# Mutations at a nanobody interface with a bacterial four helix bundle protein

Target sequence: MHIKSHLTFQIIIKHTVGSQFVRAIDSISANIAEGFGRYNKKDKISFYRIARASSYESLDWLEKSKKRHIISAIEYEYIFKILKEMPREINSLIKYTNNNLKI

Starting nanobody sequence: EVQLLESGGGLVQPGGSLRLSCAASGRTSGILFNGWFRQAPGKGREFVATIEVATGRTYYGDSVKGRFTISRDNSKNTAYLQMNSLRAEDTAVYYCAAIYRSPGSGGGSELQFYWGQGTQVTVSS

The predicted pose of the binder on its target:
């Protein structure tokens, strides 16, 4: 269940890593929601691009957290499984938006 | 793979309330965001509200903040829009929408935007 997996993900982040990682993760979803709510496709795409950048930042924090021994290998793999596809998924949303909306 | 069906629209007097429902069917586990948009005659679609499925976090358009509440029953795969203190300006066709994660042709996943067919809300005295 995506809901249980996301909740577990948030709990791990809050207990094991700093506020910077949490802010990057939260920025992904916040910017997708902002783009979802925008009227025209250029505005939507602008926010989706910010979400994509935040997904890369989140992956960078994940790697740093592992290198610094803040999270276990099991925790790393759980979070990585969730994050690894996000940049490409957000790219697909940008492409879909550009191709399927006129304005 | 996923279908969205709105219900609960109708005629209501100013100051009244309505509750819209958006039932999702098919491969509903891929829904990441549910939302509501509306379109008044002669206007473009306006954002009303969205909810992130995994966290319950909500976002609202400025024109409806404080009057409308989005919620979701994850066990029924149904999003709700509670509309209070309705005004004539709220008259529109209301569309349920979703951002959906689906399998891509290349073996990865893709995100797409889905719309329902709409339900009419009319606020008139």

The site on the four helix bundle protein is mostly helical. Along one stretch, target Ser29, Ala30, Ile32, Ala33, Phe36 and Gly37 meet the nanobody's CDR1, CDR2 and framework. Along another, target Arg88, Glu89, Ser92, Leu93 and Tyr96 meet CDR3, which also reaches Phe36.

All structures and effects described here are computational predictions assessed at the interface, not measurements. Residues are numbered sequentially along each chain, without an antibody numbering scheme. Each round mutates the best design so far and is compared with it.

## Around target Phe36 and Leu93

Round 1 combines Arg57Asn and Leu111Gly. In CDR2, Arg57 forms a salt bridge with target Asp26. In CDR3, Leu111 lies against target Glu89 and Leu93, and its backbone hydrogen bonds to Ser92. The variant is predicted to bind far less tightly than the starting design. No reliable pose emerges, but the loss of a charge pair and an entire hydrophobic side chain is a plausible cause.

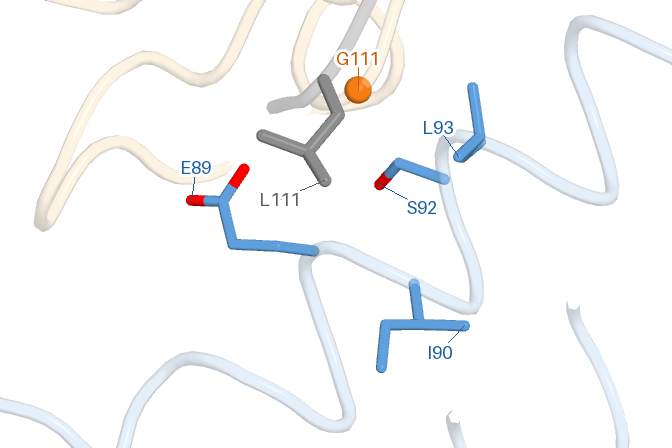
Leu111Gly near target Glu89, Ser92 and Leu93, with the old side chain gray, the new residue orange and target residues blue. Dashes in these pictures mark polar contacts in a single prediction; the text counts only contacts that most of the models share.

Round 2 makes Ile99Arg and Gly108Phe in CDR3. Ile99 rests on target Phe36, while Gly108 only grazes target Arg88. The pair produces much weaker predicted binding. The complex cannot be modelled with confidence. Arginine may bring an unpaired charge into a nonpolar contact, or phenylalanine may restrict a bend that glycine allows.

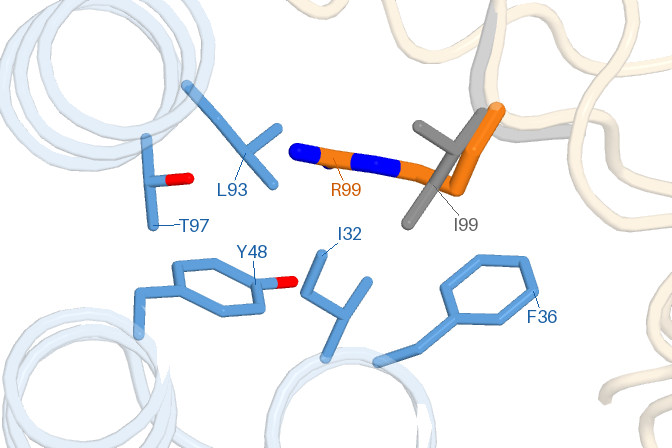
Ile99Arg laid onto the earlier design's pose, near target Ile32, Phe36 and Leu93.

Round 3 introduces Gly35Glu and Ala54Ile. Gly35 in CDR1 lightly brushes target Phe36, and Ala54 in CDR2 has no consistent target contact. The change severely hurts predicted binding, leaving the pose uncertain. Glycine may leave room for the Phe36 ring that a charged side chain would crowd, although neither mutation is tested alone.

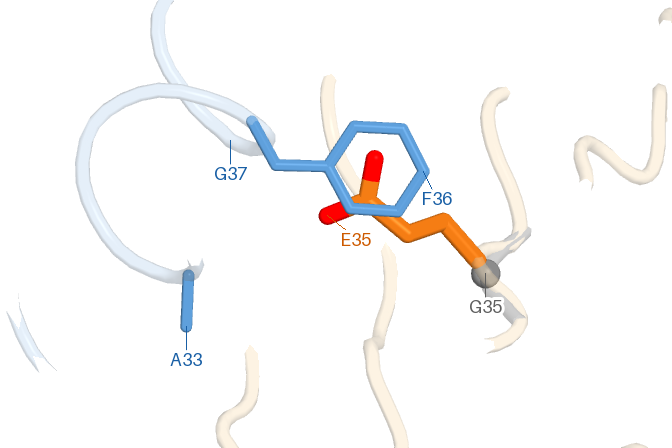
Gly35Glu laid onto the earlier design's pose, near target Ala33, Phe36 and Gly37.

Round 4 pairs Asn34Gln with Leu111Ile. Asn34 in CDR1 makes marginal contact with target Phe36, and Leu111 covers target Glu89 and Leu93. This variant is expected to bind much less tightly than the best design so far, and it has no dependable pose. Isoleucine branches closer to the backbone than leucine, which could disturb the packing or the backbone hydrogen bond to target Ser92.

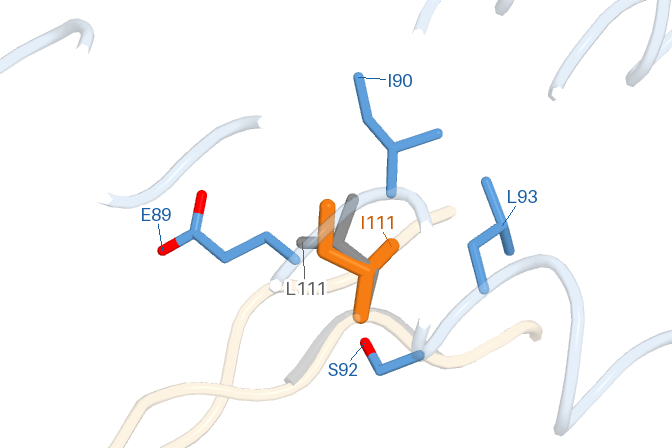
Leu111Ile near target Glu89, Ile90, Ser92 and Leu93.

## CDR3 along target Glu89 to Tyr96

Round 5 tests Arg101Asn and Phe113Leu. Arg101 lies against target Glu89 and forms a salt bridge with it. Phe113 contacts target Phe36 and Tyr96, with a backbone hydrogen bond to the latter. The computed result is far weaker binding, with no well-defined complex. Asparagine cannot maintain the salt bridge, and leucine may fit the two rings poorly.

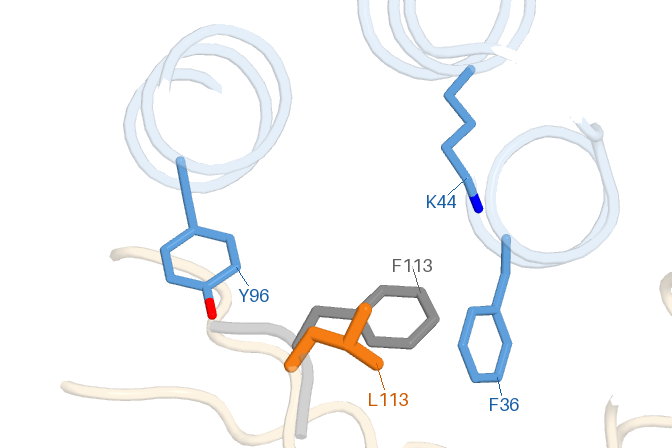
Phe113Leu laid onto the earlier design's pose, near target Phe36, Lys44 and Tyr96.

Round 6 makes Arg57Ile and Leu111Met, replacing the partners of target Asp26 and of target Glu89 and Leu93, respectively. The change is roughly neutral for predicted binding, so the starting design is retained. Met111 preserves leucine's packing and the backbone hydrogen bond to target Ser92. Ile57 makes no lasting contact, and binder Tyr59 loses touch with target Ala30. The Asp26 salt bridge therefore appears dispensable, which points to Leu111Gly as the likelier problem in round 1.

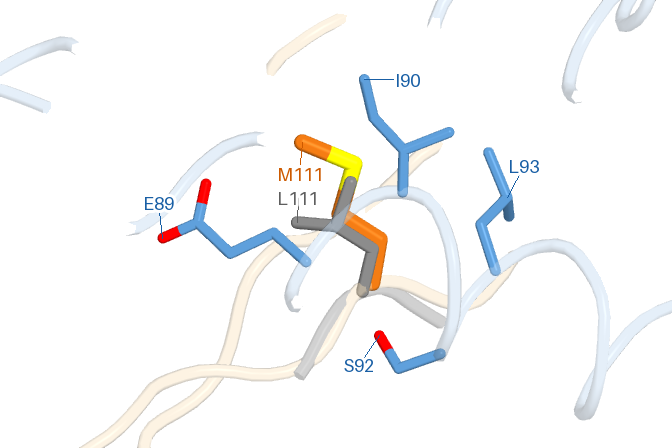
Leu111Met near target Glu89, Ile90, Ser92 and Leu93.

## Around target Ser29 and Ala33, with CDR3

Round 7 combines Phe33Tyr and Ser109Gln. Phe33 in CDR1 sits against target Ser29, Ile32, Ala33 and Phe36. Ser109 in CDR3 contacts and hydrogen bonds to target Glu89, while its backbone bonds to Arg88. The variant should bind far less tightly, according to a prediction that settles on no clear pose. Tyrosine's hydroxyl may lack room or a partner in this largely nonpolar patch, though Gln109 could also contribute.

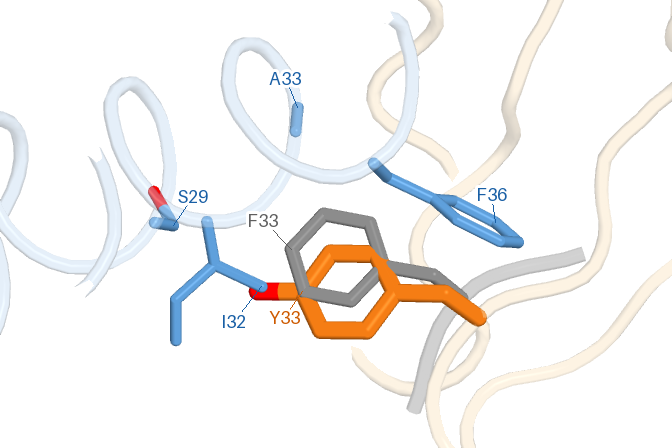
Phe33Tyr near target Ser29, Ile32, Ala33 and Phe36.

Round 8 introduces Glu52His and Gln112Val. Glu52 in CDR2 hydrogen bonds to target Ser29, and Gln112 in CDR3 rests on target Tyr96. Together they produce tighter predicted binding, and this variant becomes the best design so far. His52 packs against Ser29 in place of the hydrogen bond, and Val112 keeps the Tyr96 contact. Removing a charge near the target surface may help, as may a nonpolar partner for the tyrosine ring.

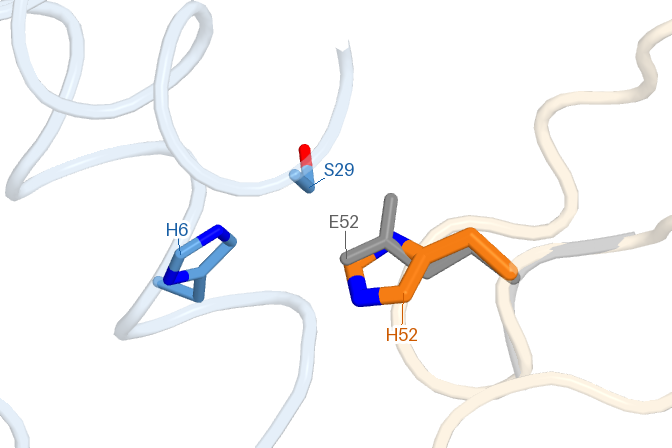
Glu52His near target His6 and Ser29.

## CDR3 and CDR2 against the target helices

Round 9 tests Leu111Ile and Val112Ser. Leu111 contacts target Glu89 and Leu93, and Val112 contacts target Tyr96. The change greatly hurts predicted binding, and the pose becomes unreliable. Serine offers the ring little nonpolar surface. Isoleucine also featured in round 4, strengthening the suspicion that position 111 dislikes branching next to the backbone.

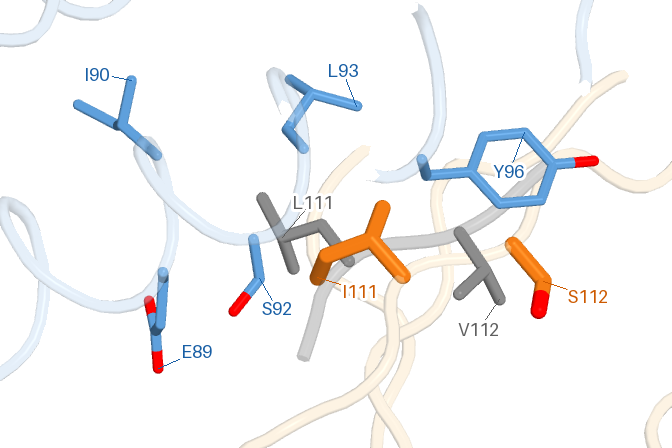
Leu111Ile and Val112Ser near target Glu89, Ser92, Leu93 and Tyr96.

Round 10 makes Tyr59Arg and Glu110Leu. Tyr59 in CDR2 covers target Ala30 and Ala33, and Glu110 in CDR3 lies against target Ser92. The variant is predicted to bind much less tightly than the best design so far. Without a trustworthy pose the cause is unclear, but a flexible, charged arginine may cover the flat alanine surface less well than a ring.

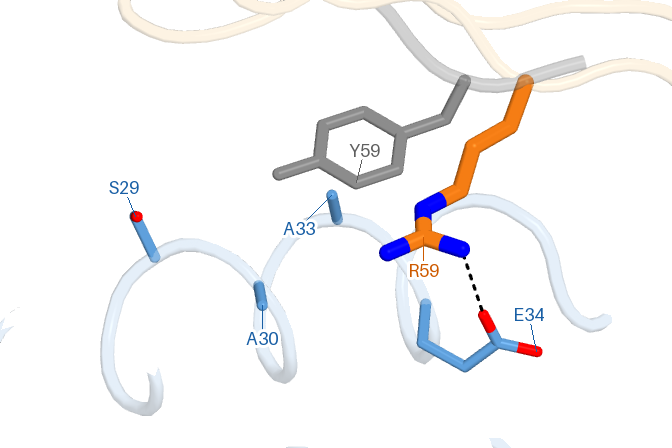
Tyr59Arg near target Ser29, Ala30, Ala33 and Glu34.

Round 11 pairs Ile99Leu with Phe113Glu. Both original residues touch target Phe36, and Phe113 now also contacts target Leu93 as well as Tyr96. The modelled outcome is far weaker binding, without a confident placement of the nanobody. Two partners of Phe36 change at once, so either leucine's different shape or the new charge could be responsible.

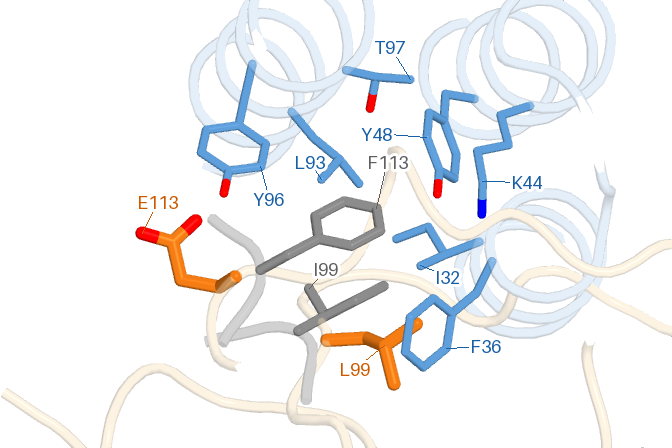
Phe113Glu and Ile99Leu laid onto the earlier design's pose, near target Phe36, Lys44, Leu93 and Tyr96.

Round 12 combines Phe33Leu and Leu111Glu. Phe33 spans target Ser29, Ile32, Ala33 and Phe36, while Leu111 lies on target Glu89 and Leu93. The change sharply hurts predicted binding and yields no secure pose. Leucine may underfill the space left by the ring, and Glu111 would put a negative charge beside target Glu89.

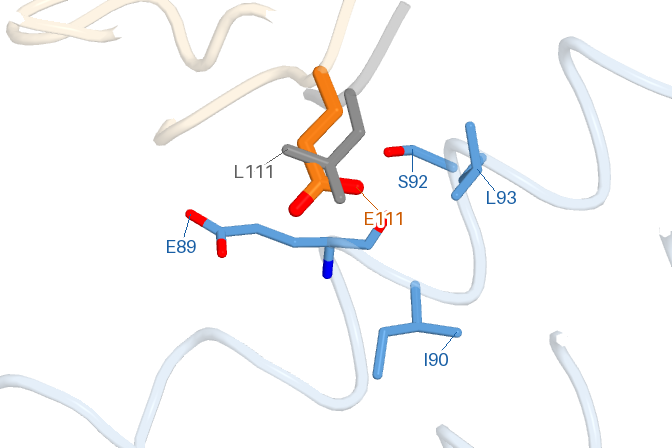
Leu111Glu laid onto the earlier design's pose, near target Glu89, Ser92 and Leu93.

## From target Arg88 to the Phe36 and Tyr96 rings

Round 13 introduces Ser109Tyr and Phe113Glu. Ser109 hydrogen bonds to target Glu89 and, through its backbone, to Arg88. Phe113 touches target Phe36, Leu93 and Tyr96. This variant is expected to bind far more tightly, and it becomes the best design so far.

Tyr109 keeps the backbone bond to Arg88 and trades the Glu89 hydrogen bond for packing. Glu113 gives up Leu93 but retains the Phe36 and Tyr96 contacts, including the backbone bond, and adds a salt bridge to target Lys44. Binder framework residue Arg45 also gains contact with Tyr39 in a target loop. Glutamate probably suits this position because its methylene groups lie against the rings while its charge reaches the lysine. Its presence here casts suspicion on Ile99Leu in round 11, although the present gain cannot be divided between Tyr109 and Glu113.

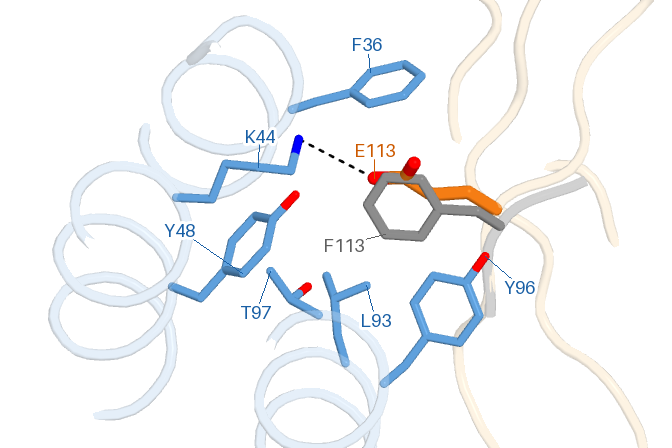
Phe113Glu near target Phe36, Lys44, Tyr48 and Tyr96.

Round 14 tests Phe33Tyr and Glu113Leu. Phe33 occupies the patch from target Ser29 to Phe36, and Glu113 contacts target Phe36, Lys44 and Tyr96. The pair produces much weaker predicted binding, with an unresolved pose. Leucine cannot pair with Lys44, and the tyrosine hydroxyl may again be hard to accommodate.

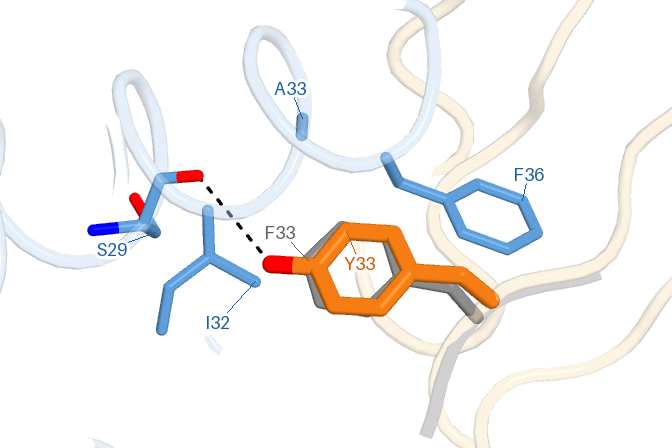
Phe33Tyr near target Ser29, Ile32, Ala33 and Phe36.

## CDR1 and CDR3 around target Phe36

Round 15 makes Phe33Thr and Gly35Val. Phe33 packs broadly against target Ser29, Ile32, Ala33 and Phe36, whereas Gly35 only skims Phe36. The change badly hurts predicted binding, and no convincing pose is found. It probably removes bulk where a ring fits and adds bulk where space is scarce.

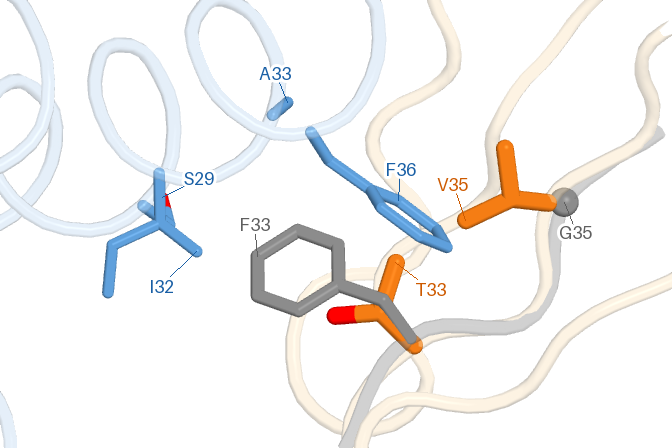
Phe33Thr and Gly35Val laid onto the earlier design's pose, near target Ser29, Ile32, Ala33 and Phe36.

Round 16 combines Ile99Trp and Arg101Asn. Ile99 contacts target Phe36, and Arg101 pairs with target Glu89. The variant is predicted to bind far less tightly than the best design so far, and its position on the target is uncertain. Tryptophan may not fit a space shaped for isoleucine, while asparagine again forfeits the salt bridge.

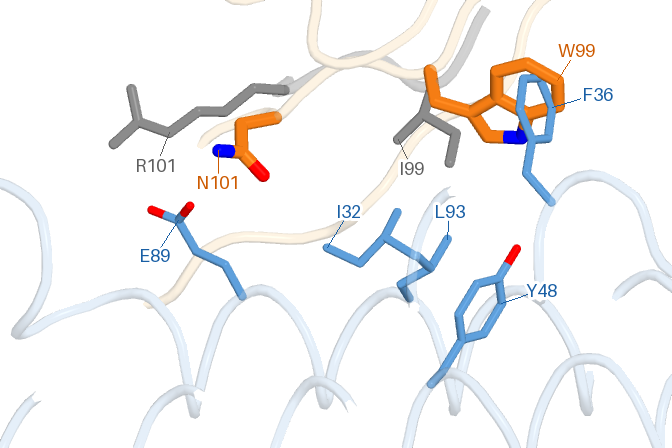
Ile99Trp and Arg101Asn laid onto the earlier design's pose, near target Phe36, Glu89 and Leu93.

Round 17 introduces Asn34Trp and Val112Leu. Asn34 grazes target Phe36, and Val112 rests on target Tyr96. The computed effect is tighter binding, and both mutations are kept. Leu112 stays on Tyr96 and may cover more of its ring, while Glu113 gains a hydrogen bond to target Tyr48. Trp34 remains only in slight contact with Phe36, so the contacts do not explain any contribution it makes.

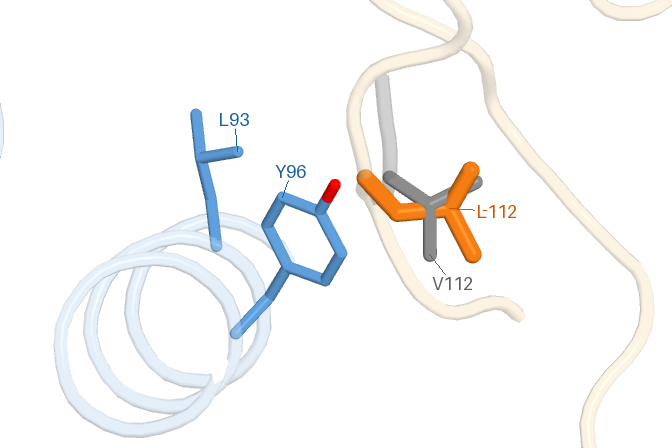
Val112Leu near target Leu93 and Tyr96.

## The resulting interface

The round 17 variant is the best design overall, carrying Asn34Trp, Glu52His, Ser109Tyr, Gln112Leu and Phe113Glu. Its interface is modelled with confidence, and its predicted binding is far stronger than that of the starting nanobody.

Final nanobody sequence: EVQLLESGGGLVQPGGSLRLSCAASGRTSGILFWGWFRQAPGKGREFVATIHVATGRTYYGDSVKGRFTISRDNSKNTAYLQMNSLRAEDTAVYYCAAIYRSPGSGGGYELLEYWGQGTQVTVSS

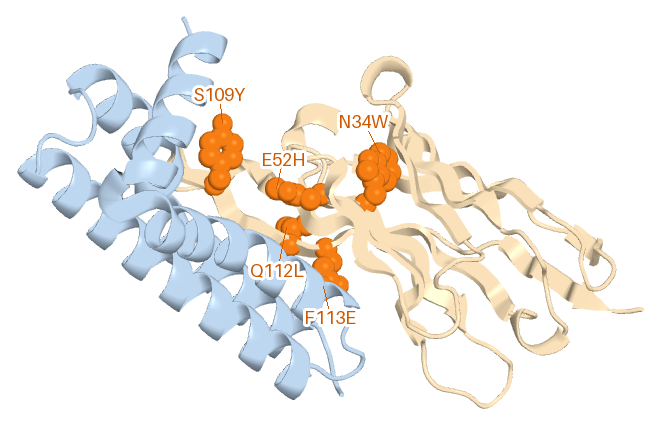
The whole final complex, with the target pale blue, the binder pale orange and side chains that differ from the start as orange spheres.

Because mutations come in pairs, preferences at single positions are inferences. The predictions favor close nonpolar packing around target Phe36, supported by binder Phe37, Thr50 and Ala97, with phenylalanine at 33, isoleucine at 99 and no side chain at 35. Every variant that alters one of these last three fares much worse. Target Ala30 and Ala33 appear to suit the ring of binder Tyr59, and target Ser29 accepts binder His52.

Along CDR3, the predictions favor leucine or methionine at 111 against target Leu93, an aliphatic residue at 112 against target Tyr96, and tyrosine at 109 against target Glu89. The backbones of 109, 111 and 113 hydrogen bond to target Arg88, Ser92 and Tyr96, respectively. The favored charges are binder Arg101 opposite target Glu89 and binder Glu113 opposite target Lys44, with a further bond to Tyr48. The salt bridge to target Asp26 seems optional and is absent from the final model. The predictions argue against glycine, isoleucine or glutamate at 111, against losing Arg101, and against extra bulk or unpaired charge beside target Phe36.